Engineer: The target is the human mitochondrial protein C2orf69: SSCSQARTMNPGGSGGARCSLSAEVRRRQCLQLSTVPGADPQRSNELLLLAAAGEGLERQDLPGDPAKEEPQPPPQHHVLYFPGDVQNYHEIMTRHPENYQWENWSLENVATILAHRFPNSYIWVIKCSRMHLHKFSCYDNFVKSNMFGAPEHNTDFGAFKHLYMLLVNAFNLSQNSLSKKSLNVWNKDSIASNCRSSPSHTTNGCQGEKVRTCEKSDESAMSFYPPSLNDASFTLIGFSKGCVVLNQLLFELKEAKKDKNIDAFIKSIRTMYWLDGGHSGGSNTWVTYPEVLKEFAQTGIIVHTHVTPYQVRDPMRSWIGKEHKKFVQILGDLGMQVTSQIHFTKEAPSIENHFRVHEVF

The starting nanobody is: QVQLQESGGGLVQPGSSLRLSCAASGFTFSKYDMHWVRQAPGKGPEWVSSISDSGTMTNYATSVKGRFSISRDNPSKTLYLQMNSLRPEDSAVYYCAKDKFPYMKSSQYDHRGQGTQVTVSS

Here is the predicted structure of the unmutated complex.
Amino acid sequence: SSCSQARTMNPGGSGGARCSLSAEVRRRQCLQLSTVPGADPQRSNELLLLAAAGEGLERQDLPGDPAKEEPQPPPQHHVLYFPGDVQNYHEIMTRHPENYQWENWSLENVATILAHRFPNSYIWVIKCSRMHLHKFSCYDNFVKSNMFGAPEHNTDFGAFKHLYMLLVNAFNLSQNSLSKKSLNVWNKDSIASNCRSSPSHTTNGCQGEKVRTCEKSDESAMSFYPPSLNDASFTLIGFSKGCVVLNQLLFELKEAKKDKNIDAFIKSIRTMYWLDGGHSGGSNTWVTYPEVLKEFAQTGIIVHTHVTPYQVRDPMRSWIGKEHKKFVQILGDLGMQVTSQIHFTKEAPSIENHFRVHEVF
Amino acid sequence: QVQLQESGGGLVQPGSSLRLSCAASGFTFSKYDMHWVRQAPGKGPEWVSSISDSGTMTNYATSVKGRFSISRDNPSKTLYLQMNSLRPEDSAVYYCAKDKFPYMKSSQYDHRGQGTQVTVSS
């Protein structure tokens, strides 16, 4: 299982060149929010936003409709991605003596993969707040966790409230960031305008927020809606350790929907993806409690599970595959729409194929 | 068959230093992350520090960061904890612990040794 030759021999193919992707594509649509508070102001997460690949918003007000005072943003779809172990910003991963071999699965590169898969959606990467040994992701703000990040699920931790408030605050911060950057010009048509900082580093690597380009002409034909909760819909994606966040949300559904704002948020979730979930602890990698799953089934959310032999056929962690089958079976018996796939079944289990689920789900 | 044997504890005064050792056998030492855990009388176990299988990454509890240093010598199958600027609240039985899983799977304790007593008092 030595994957030490990942840089030039990455079996993912497209992943091998992720850090060489055009910085211009990333700079145009990438915003890094370094401190976003949730419901408790002392509990914050870092978020990465890759804005929708919308073709400029064409503001075609109908002639003769004077009741239209302001343009309304179109309904938006938002993809929320919770990364797994090892994943971090590209720069941090390349400096890590072990994680550098997985640099193609950095937060930035996965956001790009997701943007291609969901081309009309805003892509949010929600980073865990702590990493044990700089490699094991720990979602302390979403779920009670031991020092290794293994979860202890319950019905009242507050993950839904934390996630909702993160989104409220992240959406506000992204609007304020744009407003602060172009105060006077922004008041008219400045979304893509007059970035007067020098655009000298158009190819300066994978740091989206540090590299600015001002190839924007002036005033352009381009316009852009900032993220908005109005009529928004959501897809939630957990990968590997990030699946613990999705699991905690399931445990909380019954209690969380008593709050009107959280209930409205729950009703805006269209689809949830569990991508190759796994962690230590001996149990509770997949939710198998019928009373919890009964509540989940009433939401009508579309469920996708995508797993690989790395997780579901590991003899040292034999509960994972059993629990996955039980999760799918119980939800199916409850009438939920569940799509479940096992990928790479003819290949040896590997960390490479664990990450490659991002390319085939 | 896994054996972990801690040593190096003792009775010392505040501000002193001690170096704990843990001799390991019965498993491939270099494939596992290792941990130090301590337990004071009447309290539950408290994680102190962890070190990756290669020795290149370390983490520390907030209460000991800057004062304690974890290290390992894979050829001799030995784990160490250098404890500097010791305080009375550091008094505990110190255990080394093997992670249950090799290589990049989630951490979980598997085995620990008998422990070595560290007592810091004037």

How does it sit?

Analyst: All structures and effects here are computed, with no experiment to confirm them. Numbering runs sequentially along each chain. In CDR1, Asp33 forms a salt bridge with target Lys135. CDR2 lies against target Pro97, Glu98 and Leu133, while CDR3 reaches target Trp102, Phe148, Ser280 and Met316. This design is our first reference.

Engineer: What do Phe101His and Lys105Asn do together?

Analyst: They are expected to hurt badly. Binder Phe101 rests against target Ser280, Met316 and Arg317, and Lys105 pairs with target Asp314. The candidate cannot be placed reliably, perhaps because it sheds both hydrophobic surface and a charge.

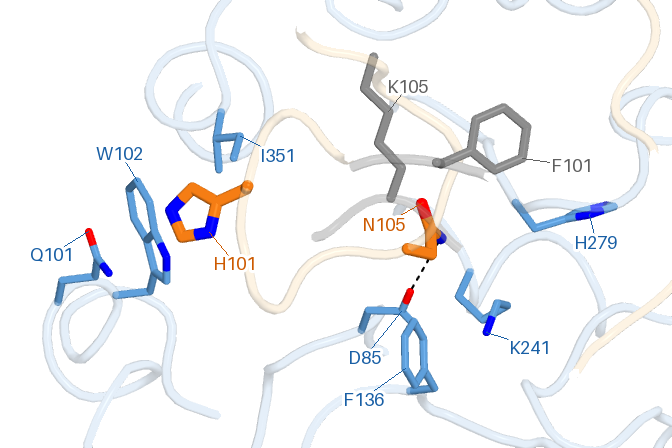
Phe101His and Lys105Asn near target Trp102, Phe136 and His279, with old side chains gray, new ones orange and target residues blue. The close-ups each come from a single predicted structure, whose polar contacts are dashed; the text follows the consensus of the predictions, so the two can differ.

Engineer: And His35Leu with Gln108Trp?

Analyst: Predicted binding diminishes sharply. In the reference, His35 touches target Phe148 and Gln108 hydrogen-bonds to the target's Gly281 backbone. No dependable pose emerges, and neither mutation can be singled out.

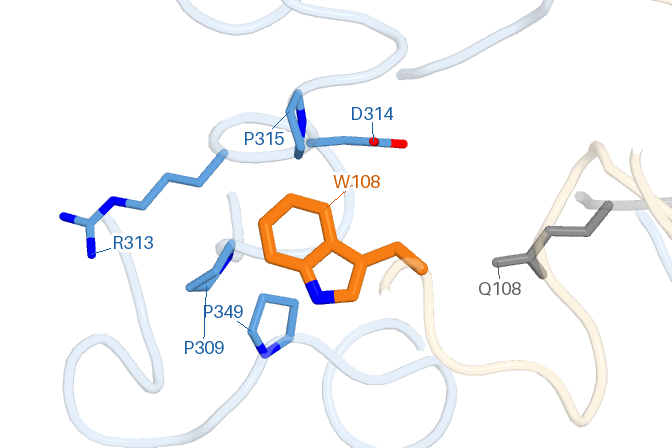
Gln108Trp, with the old binder overlaid on the new pose, near target Arg313, Asp314 and Pro315.

Engineer: What about Ser52Leu and Phe101Lys?

Analyst: This pair is also expected to hurt greatly. Binder Ser52 only grazes target Glu98, Leu133 and Lys135. Leucine might crowd that space, and lysine removes the ring against target Met316, but the new placement is uncertain.

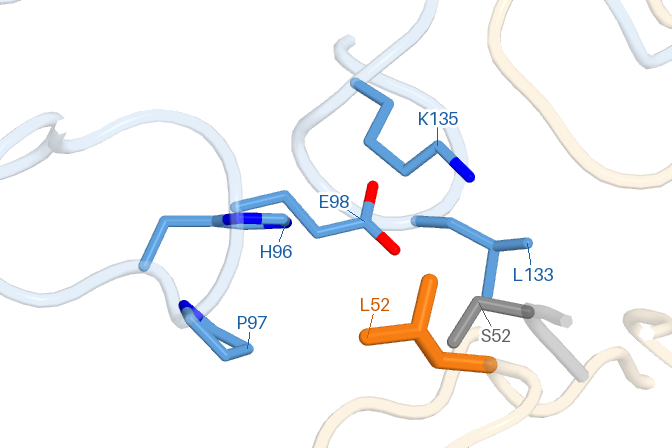
Ser52Leu beside target Glu98, Leu133 and Lys135.

Engineer: How do Thr56Ser and Phe101Tyr fare?

Analyst: They are predicted to boost binding, and this candidate becomes the reference. Binder position 56 still meets target Pro97, and the ring at 101 still meets target Ser280, Met316 and Arg317. These unchanged contacts don't explain the gain.

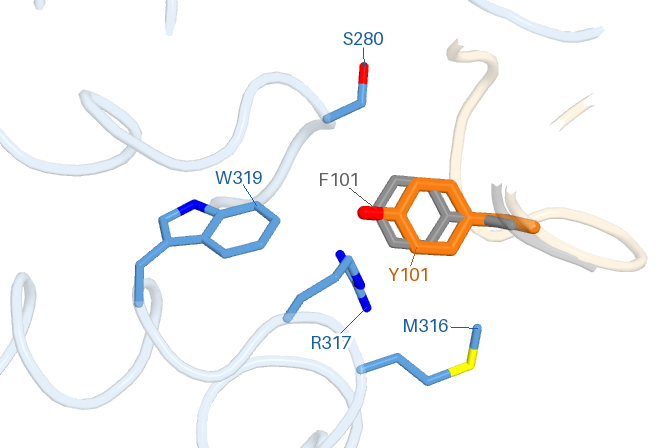
Phe101Tyr with target Ser280, Met316, Arg317 and Trp319.

Engineer: What does Asn59Ser do?

Analyst: It is expected to make little difference, so the reference stays. Binder Asn59 hydrogen-bonds to target His132, whereas serine bonds to the target's Leu133 backbone. One bond may compensate for the other.

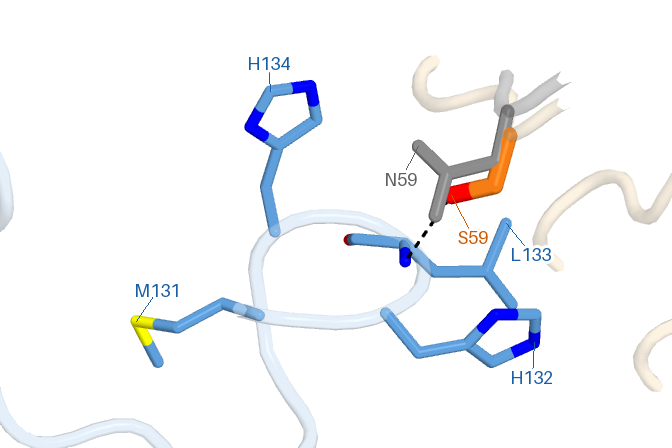
Asn59Ser alongside target His132, Leu133 and His134.

Engineer: And Ser54Asn with Ser56Thr?

Analyst: They are predicted to diminish binding severely. In the reference, Ser54 skims target Glu98 and Ser56 contacts target Pro97; the candidate has no trustworthy pose. Since the start accommodates Thr56, suspicion falls on Asn54, though it is not tested alone.

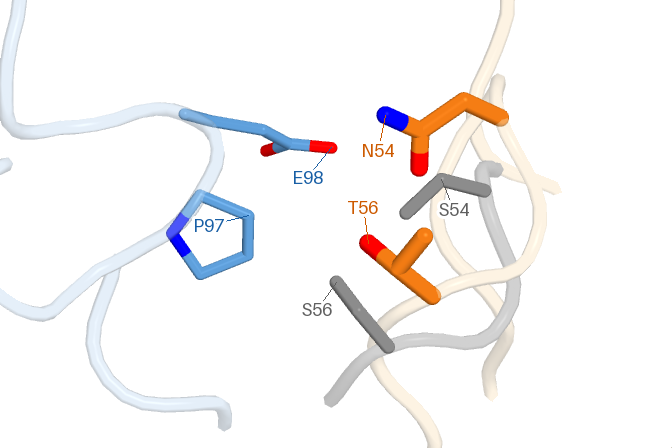
Ser54Asn and Ser56Thr near target Pro97 and Glu98.

Engineer: What happens with Gln108Val?

Analyst: It is expected to hurt a great deal. The glutamine only brushes target Phe148, Ser280 and Gly281. Valine settles against Ser280, but binder Ser107 loses its backbone hydrogen bond to that residue, and binder Tyr103 loses its bond to target Trp102. A branched, nonpolar side chain may distort the loop here.

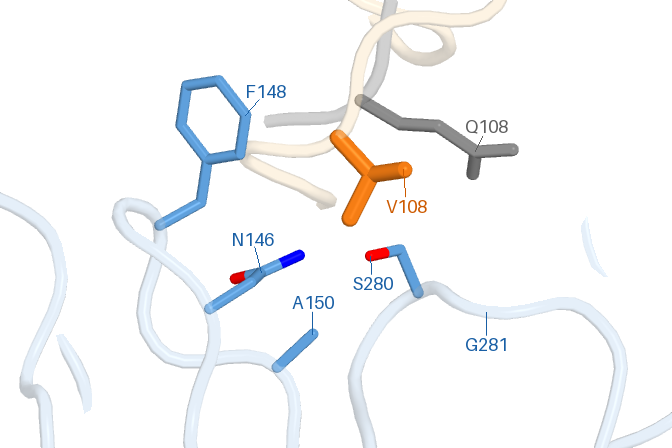
Gln108Val with target Phe148, Ser280 and Gly281.

Engineer: How about Ser56Thr plus Asn59Lys?

Analyst: Binding is predicted to diminish steeply. Binder Ser56 meets target Pro97, and Asn59 fits against target His132 and Leu133. Long, charged lysine may fit poorly where serine is tolerated, but the pose is too uncertain to tell, and threonine may contribute.

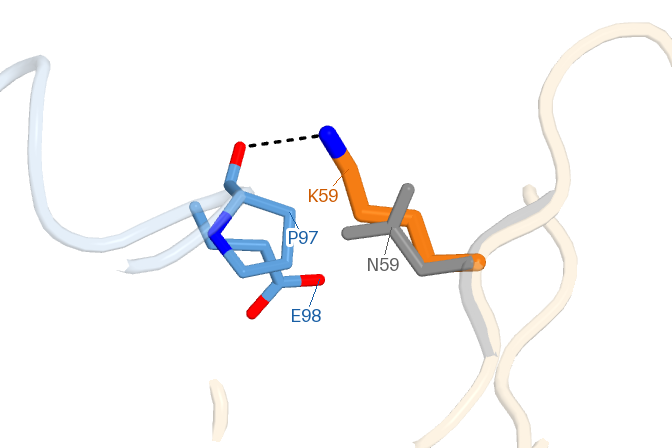
Asn59Lys, with the old binder overlaid on the new pose, near target Pro97 and Glu98.

Engineer: And Asp33Phe?

Analyst: That mutation alone is expected to hurt severely. Binder Asp33 touches target Leu133 and pairs with target Lys135. Phenylalanine adds bulk and cannot form that salt bridge, which may be why no convincing pose appears.

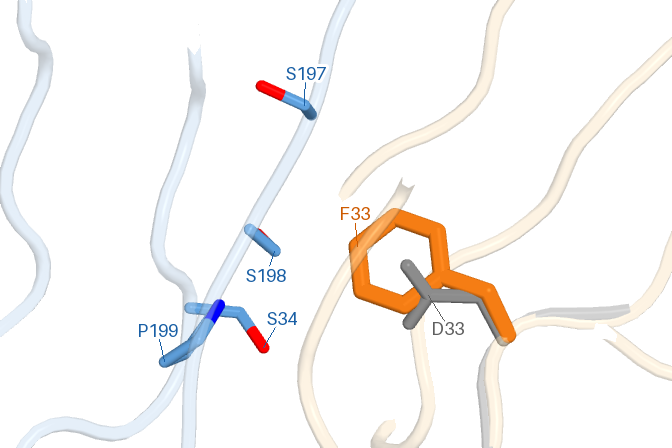
Asp33Phe, with the old binder overlaid on the new pose, near target Ser197, Ser198 and Pro199.

Engineer: What does Gln108Glu do?

Analyst: It is expected to help, and it joins the reference. Where glutamine makes only glancing contact, glutamate lies against target Ser280 and hydrogen-bonds to the target's Gly281 backbone. Binder Met104 also gains contact with target Trp102. Unlike valine, glutamate keeps glutamine's reach and accepts hydrogen bonds, which plausibly suits this loop.

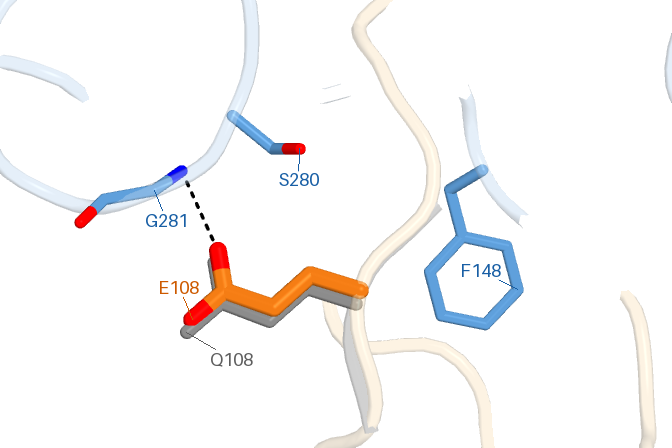
Gln108Glu with target Phe148, Ser280 and Gly281.

Engineer: How does Met104Phe fare?

Analyst: It is predicted to diminish binding, so methionine stays. Methionine contacts target Val86, Trp102 and Ile351, and its backbone bonds to target Tyr310. Phenylalanine keeps Val86 and Ile351 and leans on target Tyr310 and Phe355, but gives up Trp102 and that bond. Binder Ser52 and Ser56 also lose hydrogen bonds to target Glu98, so the ring may shift the wider interface.

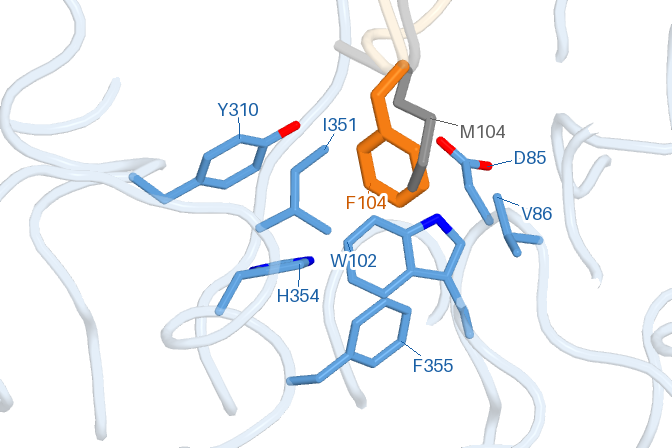
Met104Phe among target Val86, Trp102, Tyr310, Ile351 and Phe355.

Engineer: And Asp53Tyr with Met104Trp?

Analyst: Predicted binding gets a large boost, making this the reference. Binder Asp53 sits near the similarly negative target Glu98; tyrosine removes that likely repulsion and rests against it. Tryptophan retains target Val86, Trp102 and Ile351, adds target Gln101 and Lys135, and hydrogen-bonds to target Asn99. Its ring offers an NH donor that phenylalanine lacks. Binder Tyr103 trades several contacts for a backbone bond to target Lys135. Either mutation, or both, could drive the gain.

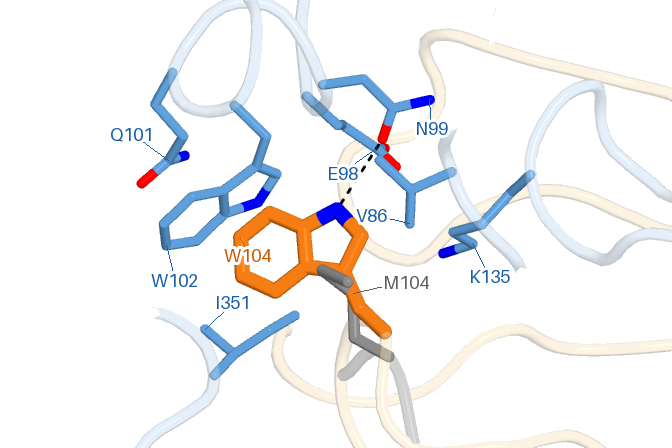
Met104Trp among target Val86, Asn99, Gln101, Trp102, Lys135 and Ile351.

Engineer: What about Tyr101Glu and Tyr109Phe?

Analyst: They are expected to hurt greatly. Binder position 101 keeps target Met316 and Arg317, but now puts a negative charge near target Asp314. Binder position 109 keeps target Phe148 and adds target Met147. Repulsion seems the likelier cause, though the mutations aren't separated.

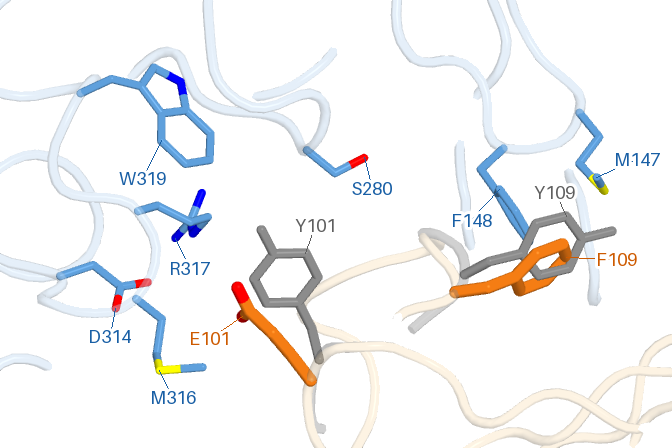
Tyr101Glu and Tyr109Phe with target Met147, Phe148, Asp314, Met316 and Arg317.

Engineer: And Ser107Phe with Glu108Ser?

Analyst: This pair is predicted to diminish binding sharply. Binder Ser107 nestles against target Phe136 and Phe148, and both positions contact target Ser280. Phenylalanine may be too large, or serine too short, but there is no reliable pose to judge from.

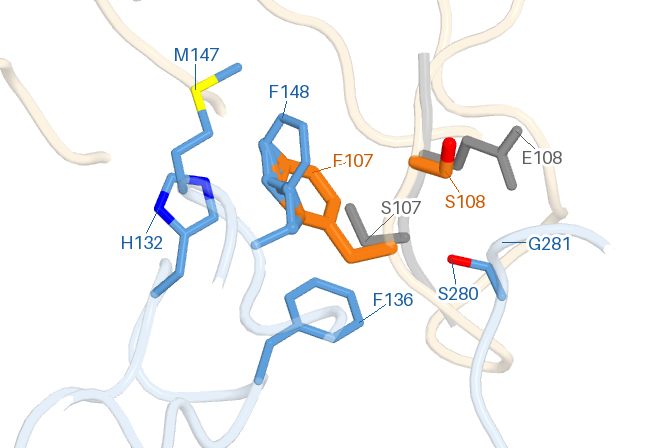
Ser107Phe and Glu108Ser near target Phe136, Phe148 and Ser280.

Engineer: Which candidate comes out best overall?

Analyst: The one carrying Asp53Tyr, Thr56Ser, Phe101Tyr, Met104Trp and Gln108Glu. It has a confidently modelled interface and is predicted to bind far better than the start.

Its sequence is: QVQLQESGGGLVQPGSSLRLSCAASGFTFSKYDMHWVRQAPGKGPEWVSSISYSGSMTNYATSVKGRFSISRDNPSKTLYLQMNSLRPEDSAVYYCAKDKYPYWKSSEYDHRGQGTQVTVSS

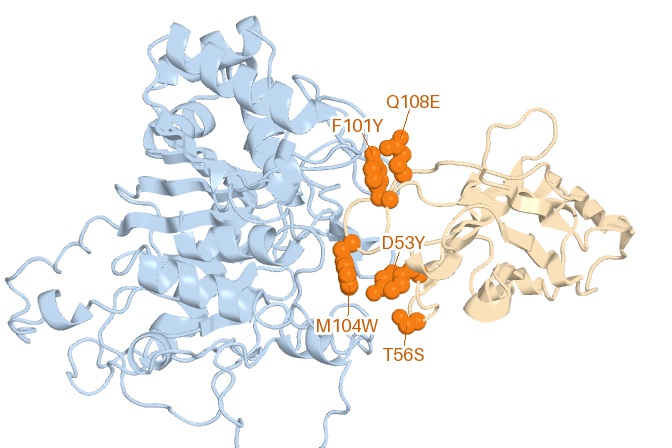
The whole final complex, target pale blue and binder pale orange, with side chains that differ from the start as orange spheres.

Engineer: So what does this target want from a binder?

Analyst: The predictions favor complementary charges: binder Asp33 facing target Lys135, and binder Lys105 facing target Asp314. They favor tyrosine at 101 against target Met316 and Arg317, tryptophan at 104 reaching target Trp102 and Asn99, and neutral Tyr53 with small serines around target Glu98. Beside target Ser280, they prefer serine at 107 and glutamate at 108. Binder position 59 accepts asparagine or serine.

Single mutations argue against phenylalanine at 33 or 104 and valine at 108. Paired mutations give less certain guidance, but suggest avoiding acids near target Glu98 and Asp314, either charge at binder position 101, and extra bulk at 52, 54, 59 and 107.